# A nanobody against a PH domain-containing protein

The nanobody covers a patch of beta strands and adjoining loops on its target, a PH domain-containing protein. The patch mixes nonpolar side chains with charged ones and exposed backbone.

Target sequence: MALVKSGSLWRQSSILRRWKKNWFDLWLDGTLVYYEDENRRQLEDCIHVKVNCINIKTGYECIEGLPPEQSSRECMLMIYLRDGSKLALSADSADDALAWKLAFLETKRNLIALKVMSFISQTEVNEHVSGE

Starting nanobody: QVQLQESGGGLVQAGGSLRLSCAASGTLAEFRFVGWYRQAPGKEREFVATINYDGLIIYADSVKGRFTISRDNAKNTVYLQMNSLKPEDTAVYYCAVKRYFSTNRFYWGQGTQVTVSS

The two are predicted to dock like this:
Amino acid sequence: MALVKSGSLWRQSSILRRWKKNWFDLWLDGTLVYYEDENRRQLEDCIHVKVNCINIKTGYECIEGLPPEQSSRECMLMIYLRDGSKLALSADSADDALAWKLAFLETKRNLIALKVMSFISQTEVNEHVSGE
Amino acid sequence: QVQLQESGGGLVQAGGSLRLSCAASGTLAEFRFVGWYRQAPGKEREFVATINYDGLIIYADSVKGRFTISRDNAKNTVYLQMNSLKPEDTAVYYCAVKRYFSTNRFYWGQGTQVTVSS
Repeated sequence: MALVKSGSLWRQSSILRRWKKNWFDLWLDGTLVYYEDENRRQLEDCIHVKVNCINIKTGYECIEGLPPEQSSRECMLMIYLRDGSKLALSADSADDALAWKLAFLETKRNLIALKVMSFISQTEVNEHVSGE
Repeated sequence: QVQLQESGGGLVQAGGSLRLSCAASGTLAEFRFVGWYRQAPGKEREFVATINYDGLIIYADSVKGRFTISRDNAKNTVYLQMNSLKPEDTAVYYCAVKRYFSTNRFYWGQGTQVTVSS
């Protein structure tokens, strides 16, 4: 499956509210995985954001919390999950925060693109999409 | 409050198979994240496989095609079927779960030793 965006993001821990840098992979199927670092040996969590993400806010939309010490609110990204929890993140720049938001939104829209492609190969793809 | 007990480890020849089990206290379906990790002597603990509450499965590259994770909610048990075992798979295997996004902490089992002889 295709990797839409990959890279480091600061993630705020739930207990001590400290910022930790993690390596994130966002896959086109809406799978978000994060690891301790880029070697991907220590998976910390995985989230099916297509199913579970209900809103994404970046920069000035993020009125909650404080960014990491060496960062600014413009770099923040907040992912709101269906169960009412949220994933507080900070990119290295405002442009990268926006790029992450657009990448997340692309995974939500990609269902429509896959359905259009399956129209061309209706018999083979239609059952695959509907069966999952 | 969460108690996990691994079993099924042992000594096996290279190319052999083992099936690990992890029995959980409480209701397994309530865990949003269930996974297997392993730690060889002198190395950092590493990810092996995970199966989430919504059925999302991820394998480490080193075990893809050889290991299969599954869960049986009626038996409150998570399994790791390990086929085509290699000496490099020798480690203590731990099951781990996460319960709530708000705490986002791992709960670990005691571990079970797997030793693969050449």

All structures and outcomes here are computed predictions, and none has been measured. Numbering runs sequentially along each chain, with no antibody scheme.

At the start, the binder's framework meets the target's R41 to L43 loop, while its three CDR loops gather around the strand that follows, including target E44, D45 and C46.

## CDR3 and the acidic strand

Binder T103 grazes target S14 and I15, and binder F106 rests against target E44. Say we introduce T103R/F106R: is the prediction a gain, a loss or no real change in binding?

A loss. R103 only brushes target S14, while R106 forms a salt bridge with target E44 and a hydrogen bond to the L43 backbone. These polar contacts may not repay the lost aromatic packing, though either mutation could contribute.

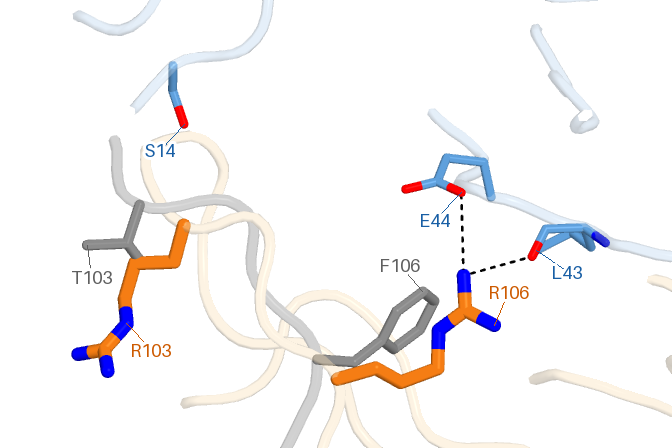
T103R/F106R near target S14, L43 and E44, with old side chains gray, new ones orange and target residues blue. In every panel, a dashed line is a polar contact in that particular model; the discussion ignores those that don't recur across predictions.

Binder K98 makes a salt bridge with target D45 and a hydrogen bond to the target's E44 backbone. Would the nanobody bind better or worse after K98Y?

Far worse, by prediction, and no reliable binding arrangement emerges. Tyrosine lacks the charge that pairs with target D45, and its ring probably fits poorly in place of a flexible lysine.

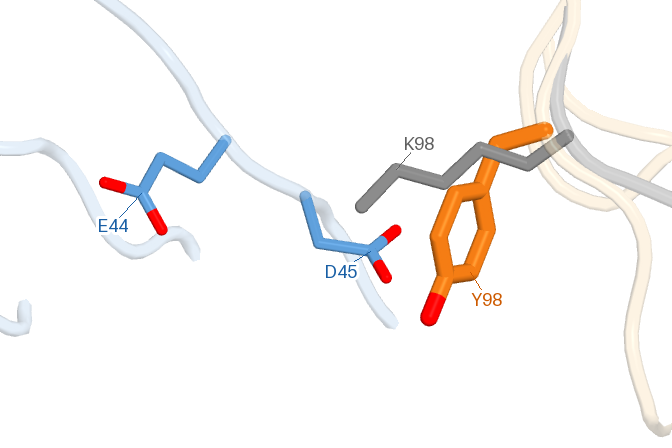
K98Y laid onto the earlier design's pose, with target E44 and D45.

## CDR2 and CDR3 on either side of the strand

Binder I58 lies against target V33, L43 and C46, and binder N104 hydrogen-bonds to target Y34. Is I58V/N104E expected to enhance or reduce affinity?

It is expected to enhance it, and this design replaces the start as the running best. V58 keeps target L43 and C46 but loses V33, while binder L56 gains target I47. E104 forms a salt bridge with target R11, contacts S13 and hydrogen-bonds to the S14 backbone. The charge pairing is a plausible source of the gain, but this design cannot separate the two mutations.

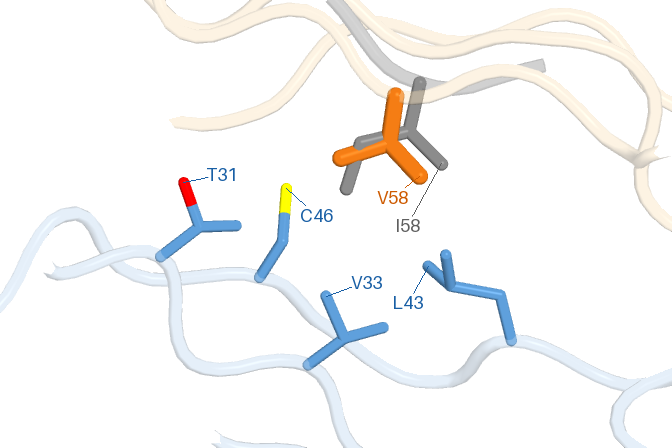
I58V with target T31, V33, L43 and C46.

With I58V/N104E carried forward, binder F106 still rests against target E44. What impact does F106R alone have on binding strength?

Predicted binding strength decreases. R106 hydrogen-bonds to the target's E44 backbone, this time without a salt bridge. Both arginine designs suggest that a ring against this glutamate is more useful than an opposite charge.

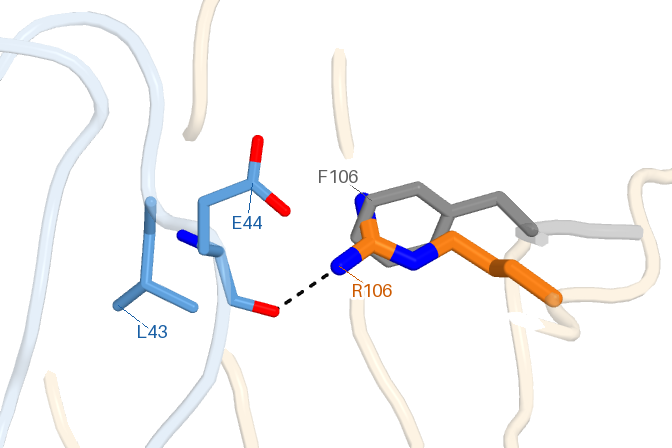
F106R with target L43 and E44.

Binder T50 lightly touches target L43 and C46, and binder N52 hydrogen-bonds to the backbone of that cysteine. Does T50I/N52M weaken or strengthen the grip on the target?

It weakens the modelled grip. I50 now presses against target L43 and C46, and M52 against C46, but the hydrogen bond is gone. Binder F33 and V58 also lose target C46, and binder L56 loses target I47, so the added bulk may displace its neighbors.

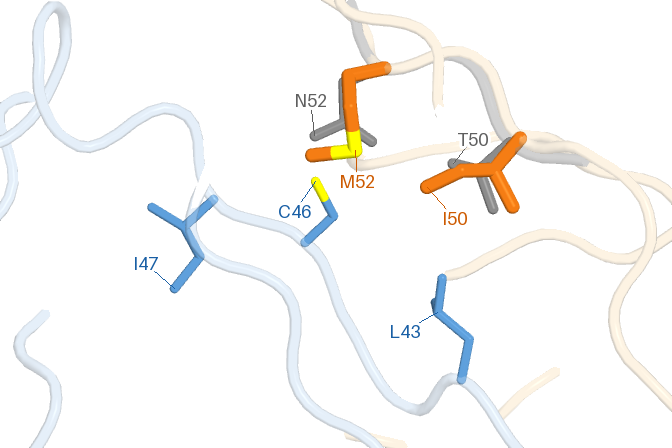
T50I/N52M with target L43, C46 and I47.

Binder D54 hydrogen-bonds to target N52, which sits in a helix, and the backbone of binder S102 bonds to target S14. Is D54N/S102Y worth pursuing for binding?

No, it is predicted to bind far worse. N54 only skims target H48 and N52, and Y102 scarcely reaches target D83. Losing hydrogen bonds in both loops probably matters, though each mutation's share is unknown.

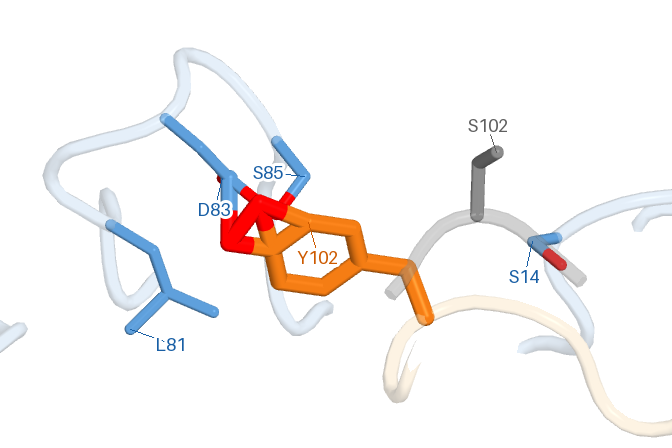
S102Y with target S14, L81, D83 and S85.

## Around the target's cysteine

Binder F33 covers target L43, D45 and C46, while binder N52 bonds to the target's C46 backbone. Say we engineer in F33Y/N52D: gain, loss or no real change?

A large predicted loss, with no dependable placement of the nanobody. The tyrosine hydroxyl may crowd the strand, while aspartate gives up asparagine's hydrogen-bond donor and brings negative charge toward an acidic surface.

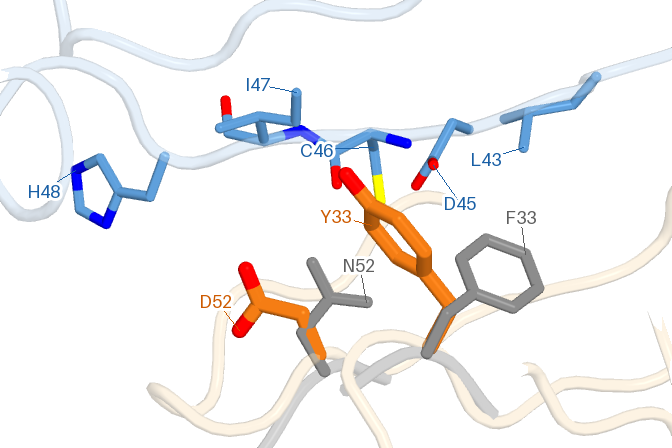
F33Y/N52D laid onto the earlier design's pose, with target L43, D45, C46, I47 and H48.

Binder L56 nestles among target T31, C46, I47 and H48, whereas binder T103 just brushes target S14 and I15. Would binding be better or worse after L56S/T103S?

Much worse, according to the prediction, and the bound position becomes uncertain. Serine is too small and polar to replace leucine's packing, which makes L56S the likelier cause, although it is not tested alone.

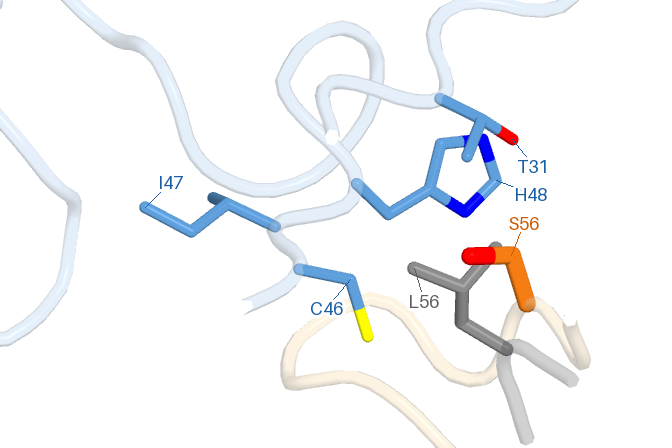
L56S laid onto the earlier design's pose, with target T31, C46, I47 and H48.

Binder D54 bonds to target N52, and binder L56 occupies that same site beside target T31 and C46. Should we expect D54F/L56F to enhance or reduce affinity?

Expect a sharp reduction. F54 meets target V51, and F56 lies against target M1, W27, D29 and T31. Binder N52 loses its hydrogen bond to target C46, binder V58 loses its packing there, and binder E44 comes near the like-charged target E36. The rings seem to find new partners at the cost of the central fit.

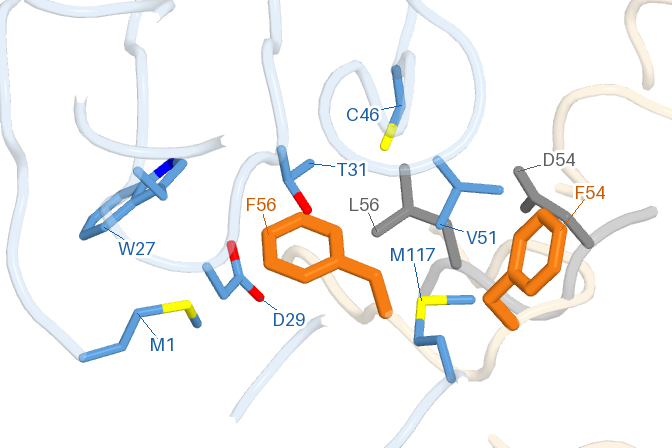
D54F/L56F with target M1, W27, D29, T31, C46, V51 and M117.

Binder F33, in CDR1, lies over target L43, D45 and C46. How does F33Y by itself affect binding strength?

Computed binding strength falls. Y33 keeps only target L43. Binder K98 loses its salt bridge with target D45, and binder E104 and F106 lose their packing against target S13 and E44, respectively. Even an added hydroxyl appears to unsettle this snug site and neighboring CDR3.

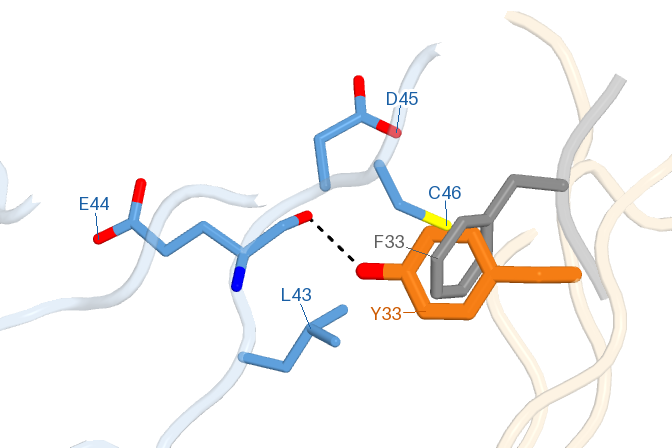
F33Y with target L43, E44, D45 and C46.

Binder F33 and F106 together cover target L43 through C46. Can you tell whether F33Y/F106W weakens or strengthens the grip?

It greatly weakens the predicted grip, leaving no trustworthy bound structure. The drop exceeds that of F33Y alone, suggesting that the bulkier tryptophan adds a penalty, at least alongside the tyrosine.

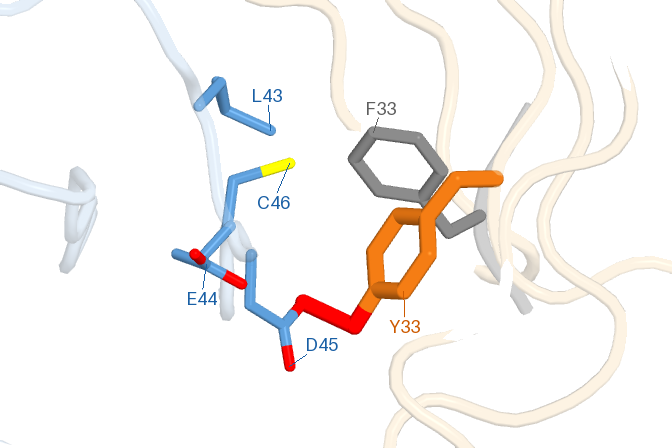
F33Y shown with target L43, E44, D45 and C46.

Binder N52 hydrogen-bonds to the backbone of target C46. Is the N52I design worth pursuing?

No, its modelled binding is far worse. I52 contacts target C46 without the hydrogen bond, and binder L56 loses target I47. As with methionine, nonpolar contact seems a poor substitute for satisfying the strand's backbone.

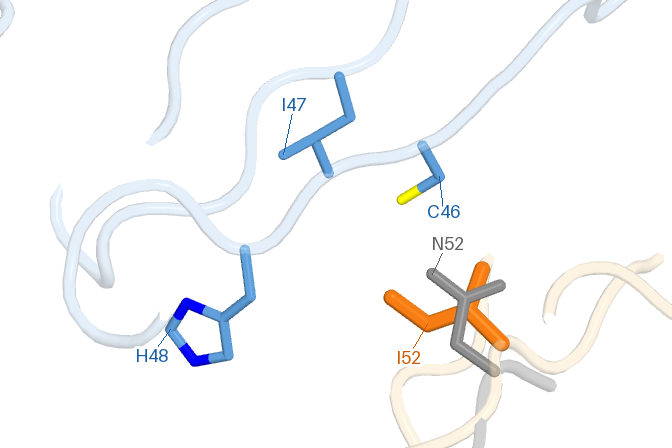
N52I with target C46, I47 and H48.

## The polar flanks

Binder E104 pairs with target R11, touches S13 and bonds to the S14 backbone. Say we make E104L: does binding gain, lose or stay about the same?

It loses heavily in the prediction, and the nanobody cannot be placed with confidence. Leucine offers similar bulk without the charge or hydrogen bonding, which supports a role for glutamate's polar contacts.

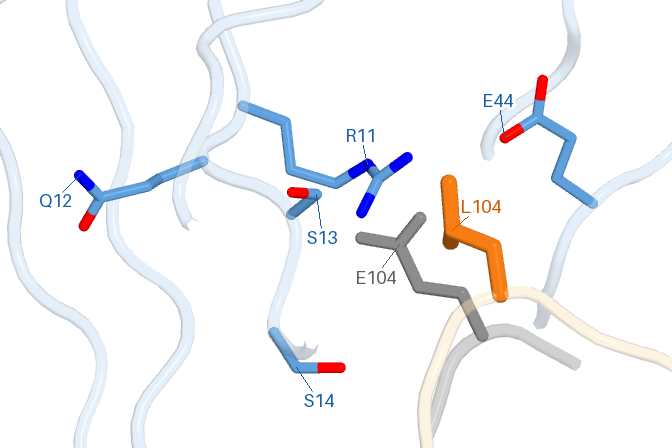
E104L laid onto the earlier design's pose, with target R11, Q12, S13, S14 and E44.

Binder D54 hydrogen-bonds to target N52. Would the nanobody bind better or worse with D54H?

Worse, as modelled. H54 keeps the bond, and binder Y53 adds another to target N52, so the contacts do not explain the decline.

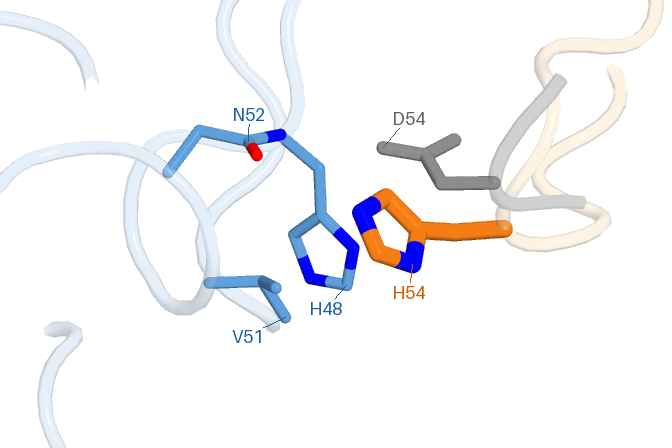
D54H with target H48, V51 and N52.

## The nonpolar patch under CDR2

Binder V58 sits against target L43 and C46. Is V58S expected to be affinity-enhancing or affinity-reducing?

It is expected to be strongly reducing, and no convincing complex emerges. A small polar side chain probably leaves these hydrophobic residues poorly covered.

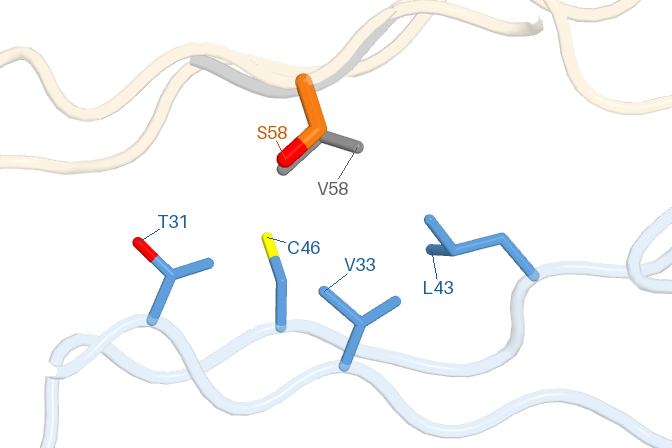
V58S laid onto the earlier design's pose, with target T31, V33, L43 and C46.

In the running best, binder V58 still touches target L43 and C46. What is the impact of V58F on binding strength?

Predicted binding strength increases, making this the running best. F58 retains target L43 and C46 and reaches M1, W27 and V33. Binder T50 gains packing against target C46, and binder Y53 and F101 engage target N52, though binder L56 loses target I47. The ring likely fills a hydrophobic patch that valine only partly covers.

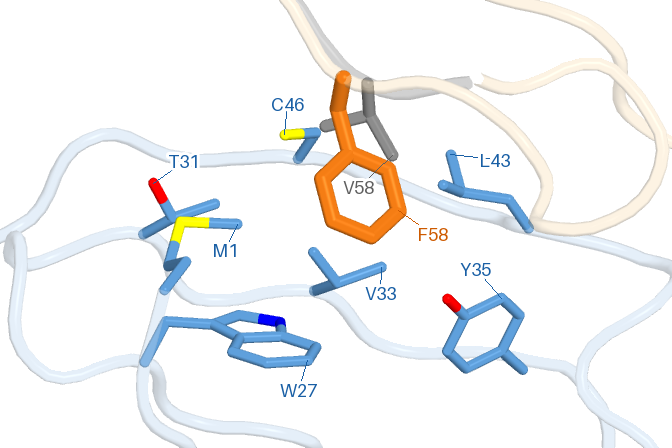
V58F with target M1, W27, T31, V33, Y35, L43 and C46.

## The whole interface

The overall best design carries I58F/N104E relative to the start. It is predicted to bind far better than the starting nanobody, with moderate confidence in its modelled interface.

Final sequence: QVQLQESGGGLVQAGGSLRLSCAASGTLAEFRFVGWYRQAPGKEREFVATINYDGLIFYADSVKGRFTISRDNAKNTVYLQMNSLKPEDTAVYYCAVKRYFSTERFYWGQGTQVTVSS

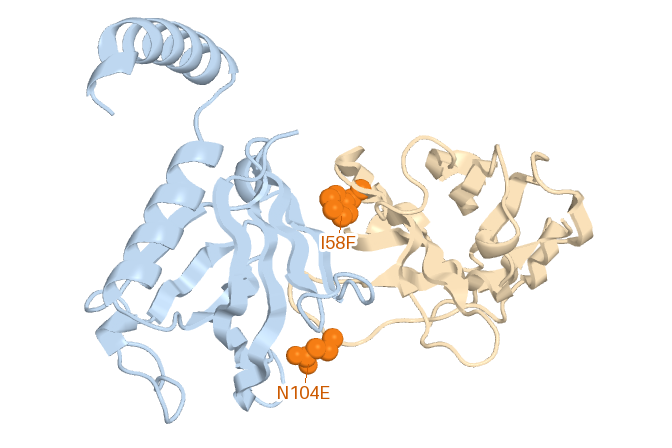
The whole final complex, with the target pale blue, the binder pale orange and side chains that differ from the start as orange spheres.

The predictions favor hydrophobic cover around target L43 and C46, supplied by phenylalanine at binder positions 33 and 58 and probably leucine at 56. They also favor matched polar partners: binder N52 for the target's C46 backbone, binder K98 for target D45, and binder E104 for target R11. Binder D54 beside the target's helix and F106 against target E44 fare better than the alternatives tried.

They disfavor serine in the hydrophobic patch, a hydroxyl on binder F33, arginine at binder 106, and trading the polar contacts at binder 52, 98 or 104 for nonpolar bulk. A larger side chain is favored at binder 58, where it appears to reach more nonpolar surface while leaving the central hydrogen bonds intact.